User: What surface of this MoaD/ThiS family protein does the minibinder cover?

Target: MKTITMVIRQTEISRLFPQGLQFLLDDNASMLDVIKAVDEEIKKKCTKFPAKEYESLLQMVYHPYENRFYKQVAIQAYVKSKLLINIRENLKMPLPDGTTIILIPQGGCITDWEEPVR

Starting binder: NEEDLKKPVDLKDYKDLIMIIFKEAGISKKKAKKFLKKVEKMKNITLQDLLILVHNRLQGTKITAKDLEKIYGKRKGKEKKFVKHLIKMFKAQ

In silico complex, binder last:
Amino acid sequence: MKTITMVIRQTEISRLFPQGLQFLLDDNASMLDVIKAVDEEIKKKCTKFPAKEYESLLQMVYHPYENRFYKQVAIQAYVKSKLLINIRENLKMPLPDGTTIILIPQGGCITDWEEPVR
Amino acid sequence: NEEDLKKPVDLKDYKDLIMIIFKEAGISKKKAKKFLKKVEKMKNITLQDLLILVHNRLQGTKITAKDLEKIYGKRKGKEKKFVKHLIKMFKAQ
Repeated sequence: MKTITMVIRQTEISRLFPQGLQFLLDDNASMLDVIKAVDEEIKKKCTKFPAKEYESLLQMVYHPYENRFYKQVAIQAYVKSKLLINIRENLKMPLPDGTTIILIPQGGCITDWEEPVR
Repeated sequence: NEEDLKKPVDLKDYKDLIMIIFKEAGISKKKAKKFLKKVEKMKNITLQDLLILVHNRLQGTKITAKDLEKIYGKRKGKEKKFVKHLIKMFKAQ
């Protein structure tokens, strides 16, 4: 079991979880598993996803056919102030225990914007 | 320091610096202003958030850690600390 923290900087989601979310997860939990866990917590608070144009946080950030984050997604992850490398290339790899993730789903400029897959 | 990263940022303290960095990266003035307008619409962002947004925007551009070190040498105070953090993020990749 490991402890992972995710802070989501998106208008509607940050209102639900202004200080982020902390999870106790299996040792094999990946970046995608944390995003899915956030979506489960959102479902506990809301009957519908709070950002009306989207169905989930996962749908907002992750391209399921190309297995990557959309270009507008900005992200940083760290353990005890030490930055993690290659986090965008390793979305399905286990995260270290004690990882803090800052996820900004809409961090790009408008010209690089990709419409999320429905 | 790490506690300063979690504090709210006043974007006006960094606008001129960001324009300089983006110019060095080959980002047009028009695109740089669009970035700043989008960030201005984000309420209550931290210094860490601004660093993440700037670092993300610089991906795929020509700018290097050496370019940022030259900018760092010409800065003082809050701007110098900002560029130092940005250099650290580039070196961690």

Expert: It covers a largely hydrophobic patch of strands and the loops around it, mainly with its fourth helix. Every structure and binding verdict here comes from computation, not experiment. Each round is compared with the parent sequence, the best design so far.

User: The first round makes Q48S and L53T in that helix. Binder Q48 hydrogen-bonds to target Q76, and L53 rests on target I104 and G107. How would you classify the variant?

Expert: Strongly affinity-reducing, by prediction. No reliable pose emerges. Both side chains shrink, which may cost polar and hydrophobic contact, but the edits cannot be judged separately.

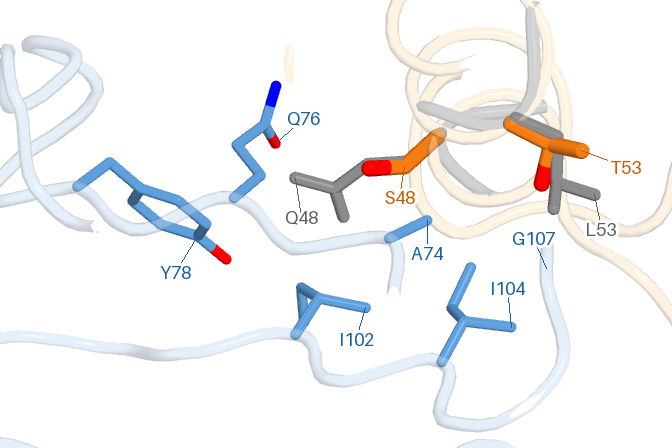
Q48S and L53T overlaid on the parent pose near target Q76 and I104, with old side chains gray, new ones orange and target residues blue. Dashes in these pictures mark polar contacts in a single prediction; the text follows the consensus of the predictions, so the two can differ.

User: Characterise Q48N with M89L. Binder Q48 bonds to target Q76, while M89, in helix 6, grazes target Q76 and L83.

Expert: Predicted binding is impaired, and the pose is uncertain. The shorter amide may not reach target Q76, though M89L could also contribute.

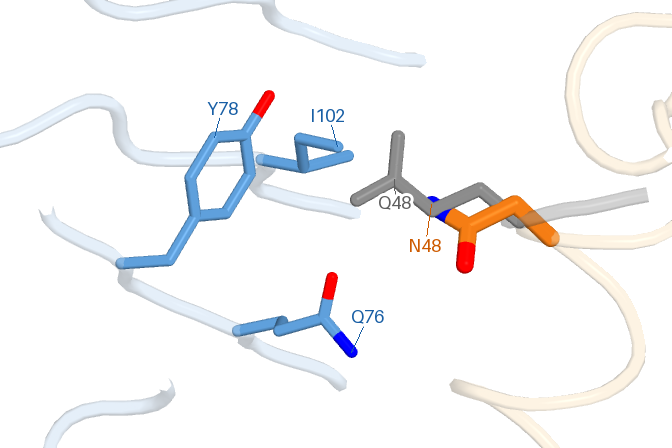
Q48N beside target Q76, Y78 and I102.

User: What's the verdict on Q48W alone, replacing that same partner of target Q76?

Expert: Unfavourable, with weaker predicted binding. There is no dependable pose to inspect, but tryptophan may be too bulky here.

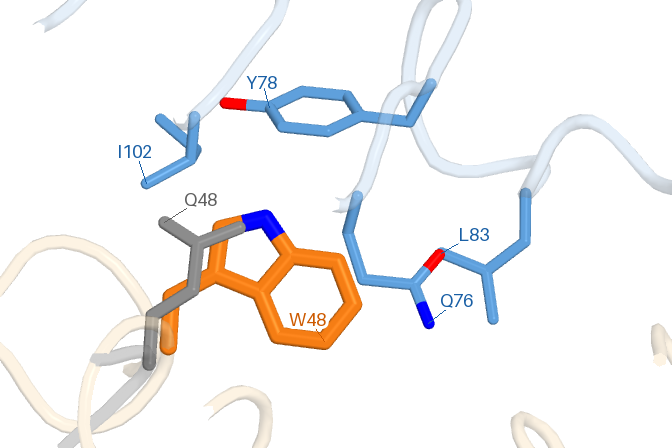
Q48W with target Q76, Y78, L83 and I102.

User: Classify R57N. This helix 4 arginine only brushes target C109.

Expert: Strongly affinity-enhancing in the prediction, so it becomes the parent sequence. Binder N57 hydrogen-bonds to the backbone of target G107 and C109 and sits against G108 and C109. Binder Q48 also gains contact with target I102. A short amide probably suits this loop because glycines leave the backbone accessible.

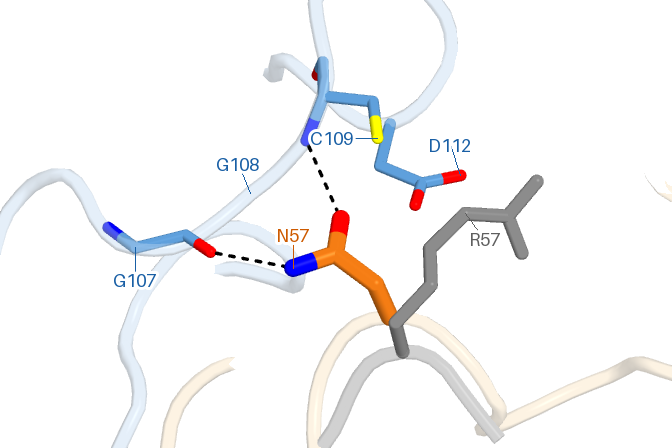
R57N beside target G107, G108, C109 and D112.

User: How does Q48L with N56I fare? Binder Q48 touches target Q76 and I102, and N56, also in helix 4, meets target A74.

Expert: Modelled binding is about unchanged, and the parent sequence stays. L48 trades the hydrogen bond for contact with target Y78, I56 lies against target V73, A74 and G107, and binder I52 loses target I75. Gains and losses may cancel.

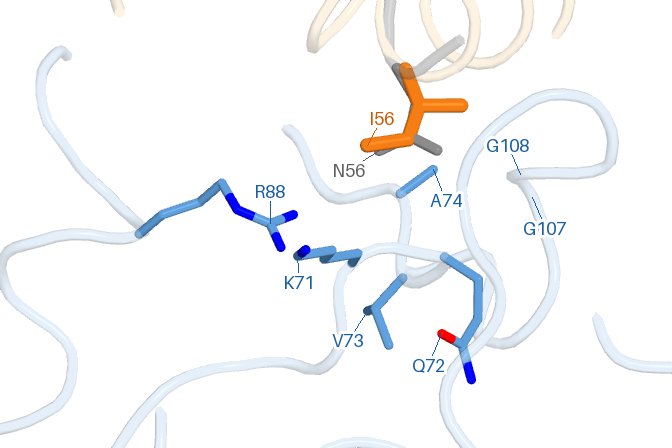
N56I among target V73, A74 and G107.

User: What's the verdict on K38E in helix 3, where the lysine skims target G108 and C109?

Expert: Neutral for predicted binding, so it is not kept. E38 rests on target C109. Tolerating the reversal suggests that charge matters little here.

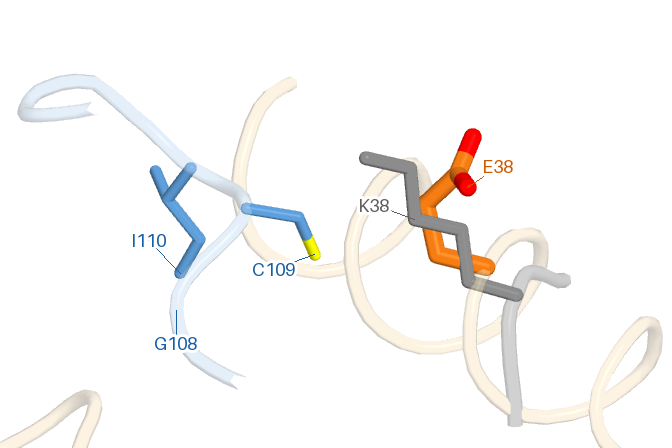
K38E near target G108, C109 and I110.

User: Classify D49W with L53V. In helix 4, D49 forms a salt bridge with target R9, and L53 covers target I104 and G107.

Expert: Affinity-reducing, as computed. W49 lies on target R9 and I104, and V53 keeps the leucine's partners. The salt bridge goes, as do the hydrogen bonds from binder Q48 to target Q76 and binder N57 to target C109. Added bulk apparently cannot repay those losses.

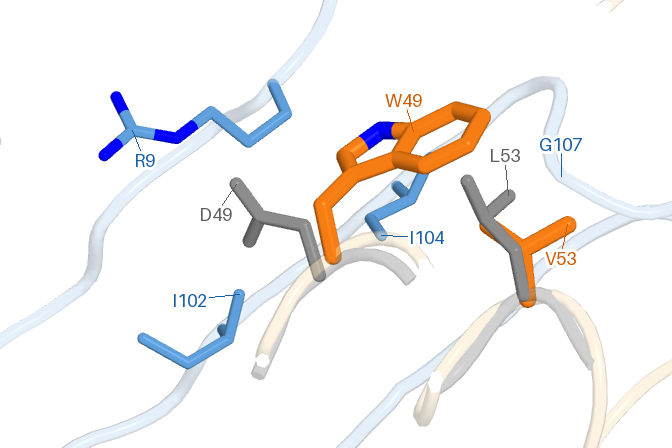
D49W and L53V with target R9, I104 and G107.

User: Characterise D49S, which changes only that partner of target R9.

Expert: Predicted binding is greatly impaired. Serine scarcely reaches target R9 or I104, and the missing salt bridge is the likely cause.

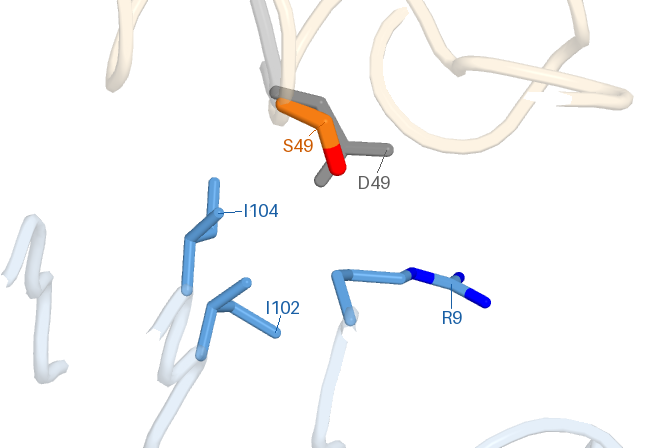
D49S near target R9, I102 and I104.

User: What's the verdict on I52H? This helix 4 isoleucine nestles among target A74, I75, Q76, I102 and I104.

Expert: Very unfavourable, with much weaker predicted binding and no trustworthy pose. A flat, polar ring probably fits poorly in the hydrophobic centre of the site.

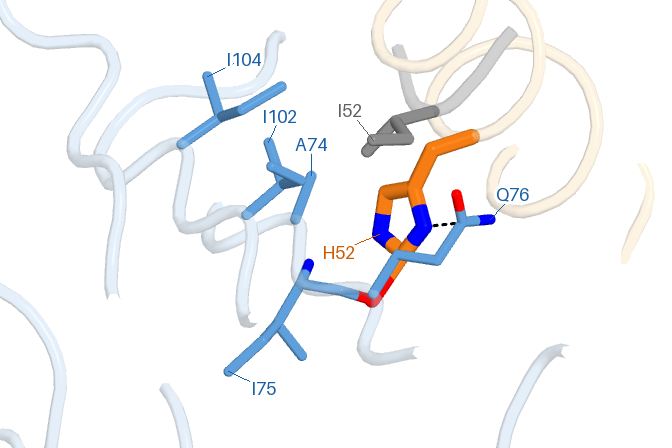
I52H among target A74, I75, Q76, I102 and I104.

User: Classify Q48L by itself, again replacing the glutamine that meets target Q76 and I102.

Expert: It is predicted to reduce affinity. Leucine gives up the hydrogen bond and only grazes target Y78 and I102. Since it is neutral alongside N56I, that edit may compensate for it.

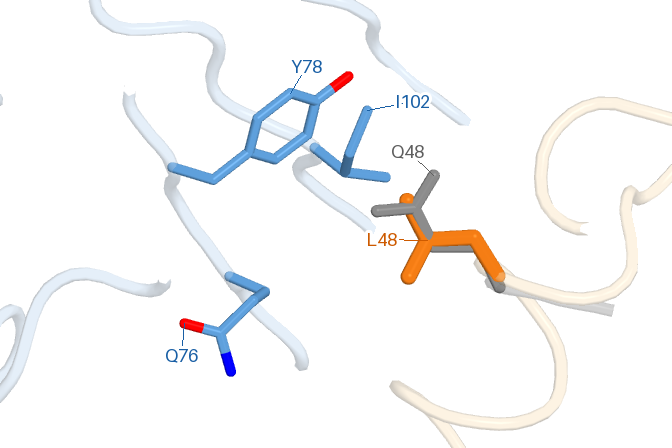
Q48L beside target Q76, Y78 and I102.

User: Characterise K6P with N57R. Binder K6, in helix 1, brushes target Y78, while N57 bonds to the backbone of target G107 and C109.

Expert: Computed binding is impaired. P6 makes no lasting contact, and R57 swaps the backbone bonds for a salt bridge with target D112. That looks a poor trade, consistent with the R57N round, though proline may also disturb its helix.

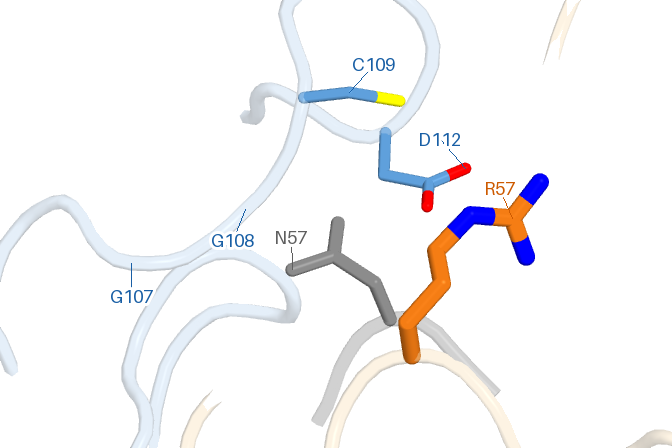
N57R with target G107, C109 and D112.

User: What's the verdict on Q48F, at the glutamine touching target Q76 and I102?

Expert: Favourable: predicted binding improves, and Q48F joins R57N in the parent sequence. The ring contacts target Q76, Y78, L83 and I102. It plausibly fills a space that leucine underfills and tryptophan crowds.

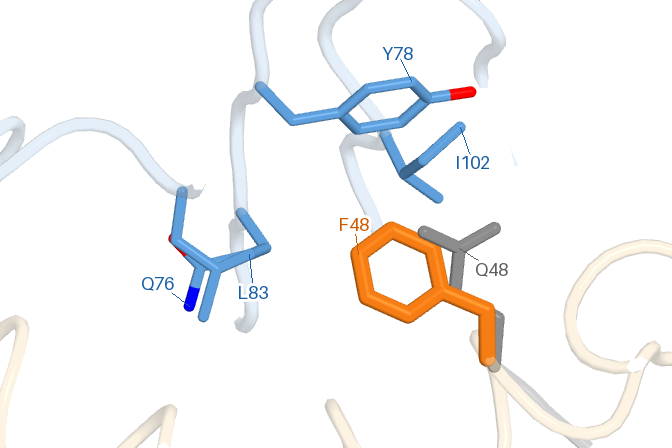
Q48F among target Q76, Y78, L83 and I102.

User: Classify D49N. The aspartate still pairs with target R9.

Expert: Strongly affinity-reducing, by prediction, with no reliable placement of the binder. Asparagine is similar in size but uncharged, which points to the negative charge as what matters.

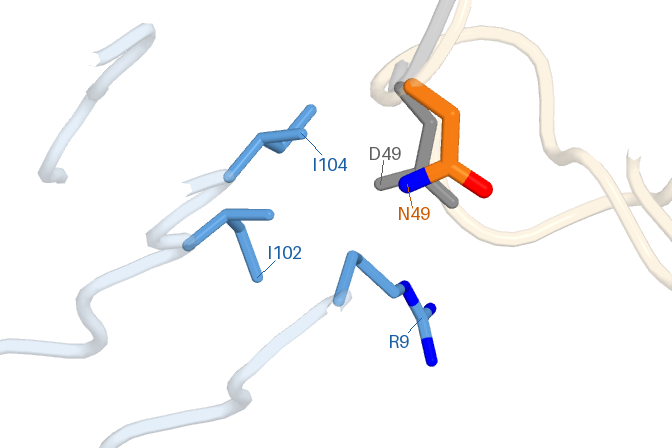
D49N overlaid on the parent pose near target R9, I102 and I104.

User: Characterise K38Y with N56D. Binder K38 now rests on target C109, while N56 touches target A74 and hydrogen-bonds to the backbone of target K71.

Expert: Modelled binding is greatly impaired. Y38 bonds to the backbone of target Q106 and contacts G107, G108 and W113. D56 keeps target A74 but exchanges its backbone bond for a salt bridge with target R88. The binder also gains contacts with target Q10, yet its E2 loses target S81 and its F48 loses target Q76 and L83. The new interactions may draw it out of a better position.

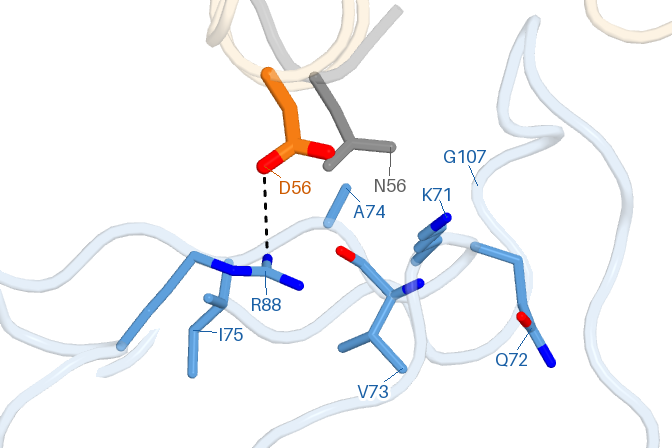
N56D near target K71, A74 and R88.

User: What's the verdict on E2F with N56H? Binder E2, in helix 1, touches target S81, and N56 meets target K71 and A74.

Expert: Favourable: binding is expected to improve, and both edits enter the parent sequence. F2 reaches target Y78 as well as S81, while H56 preserves the asparagine's backbone bond and packing. The added aromatic contact is a plausible reason, but neither edit is tested alone.

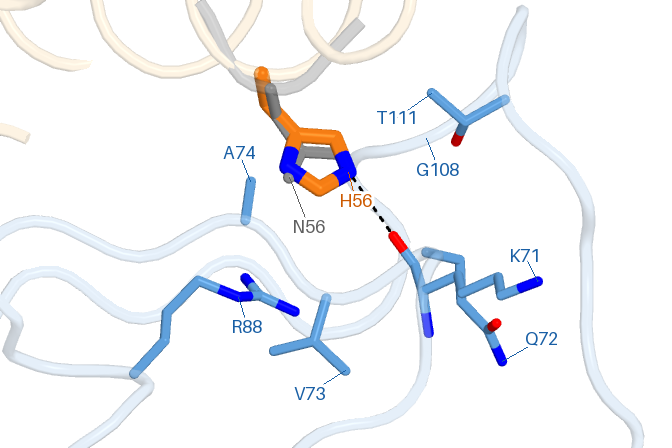
N56H beside target K71, A74 and R88.

User: Classify F2D with N57I. Binder F2 lies on target Y78 and S81, and N57 now bonds to the backbone of target G107, C109 and I110.

Expert: Affinity-reducing in the prediction. D2 has no stable contact, and I57 touches target I110 but cannot hydrogen-bond through its side chain. Binder F22, I27 and K31 lose target I110, while binder K34 gains it. Either edit could be responsible.

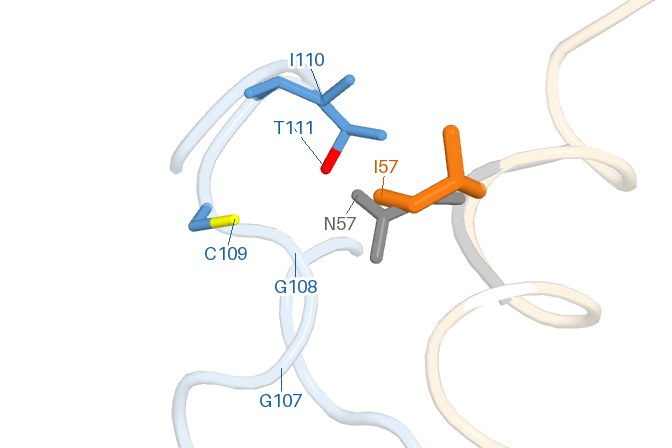
N57I with target G107, C109 and I110.

User: Characterise F48E. The ring sits against target Q76, Y78, L83 and I102.

Expert: Predicted binding is about unchanged, so the parent sequence keeps phenylalanine. E48 retains only target I102. Elsewhere, binder K6 hydrogen-bonds to target Y78, binder K38 bonds to the backbone of target G108, and binder M42 meets target Q10, while binder F22 loses target I110. The gains may offset the lost packing.

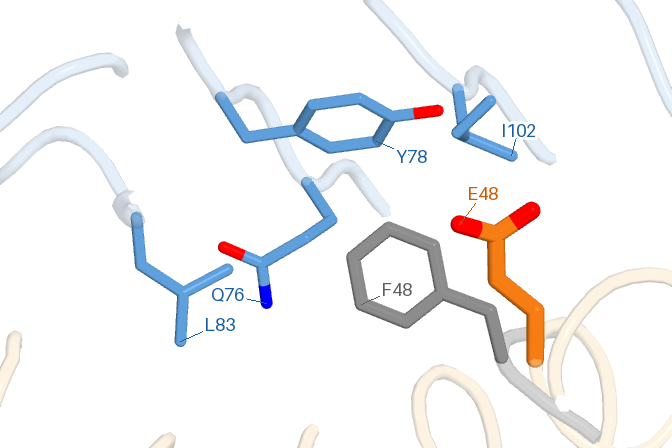
F48E near target Q76, Y78, L83 and I102.

User: Which design comes out best overall?

Expert: The one carrying E2F, Q48F, N56H and R57N: NFEDLKKPVDLKDYKDLIMIIFKEAGISKKKAKKFLKKVEKMKNITLFDLLILVHHNLQGTKITAKDLEKIYGKRKGKEKKFVKHLIKMFKAQ

It is predicted to bind far better than the starting design, with a confidently modelled interface.

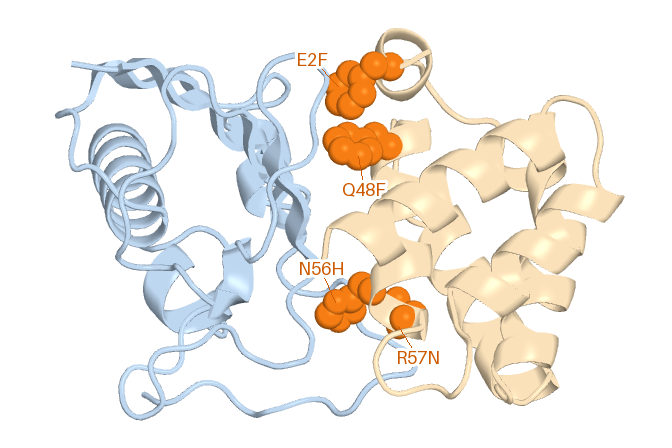
The final complex, with the target pale blue, the binder pale orange and side chains that differ from the start as orange spheres.

User: What does this target want from a binder?

Expert: The predictions favour an interface carried by helix 4. They call for a negative charge at binder position 49 to pair with target R9, a hydrophobic side chain such as isoleucine at 52 against the strands, and asparagine at 57 to bond with the target's loop backbone around G107 to I110.

At binder position 48, phenylalanine improves on glutamine, although glutamate does about as well in the final design, so a ring is not essential. Binder F2 and H56 are favoured as a pair, one lying on target Y78 and the other bonding to the backbone of target K71. Binder L53 covers target I104, and binder F22, I27, K31 and F35 surround target I110, though none of these is edited alone.

The predictions argue most strongly against removing the charge at binder position 49 or putting histidine at 52. They also disfavour leucine or tryptophan alone at 48, arginine at 57, and K38Y with N56D. In those last two cases, a new salt bridge comes with lost backbone hydrogen bonds and weaker predicted binding.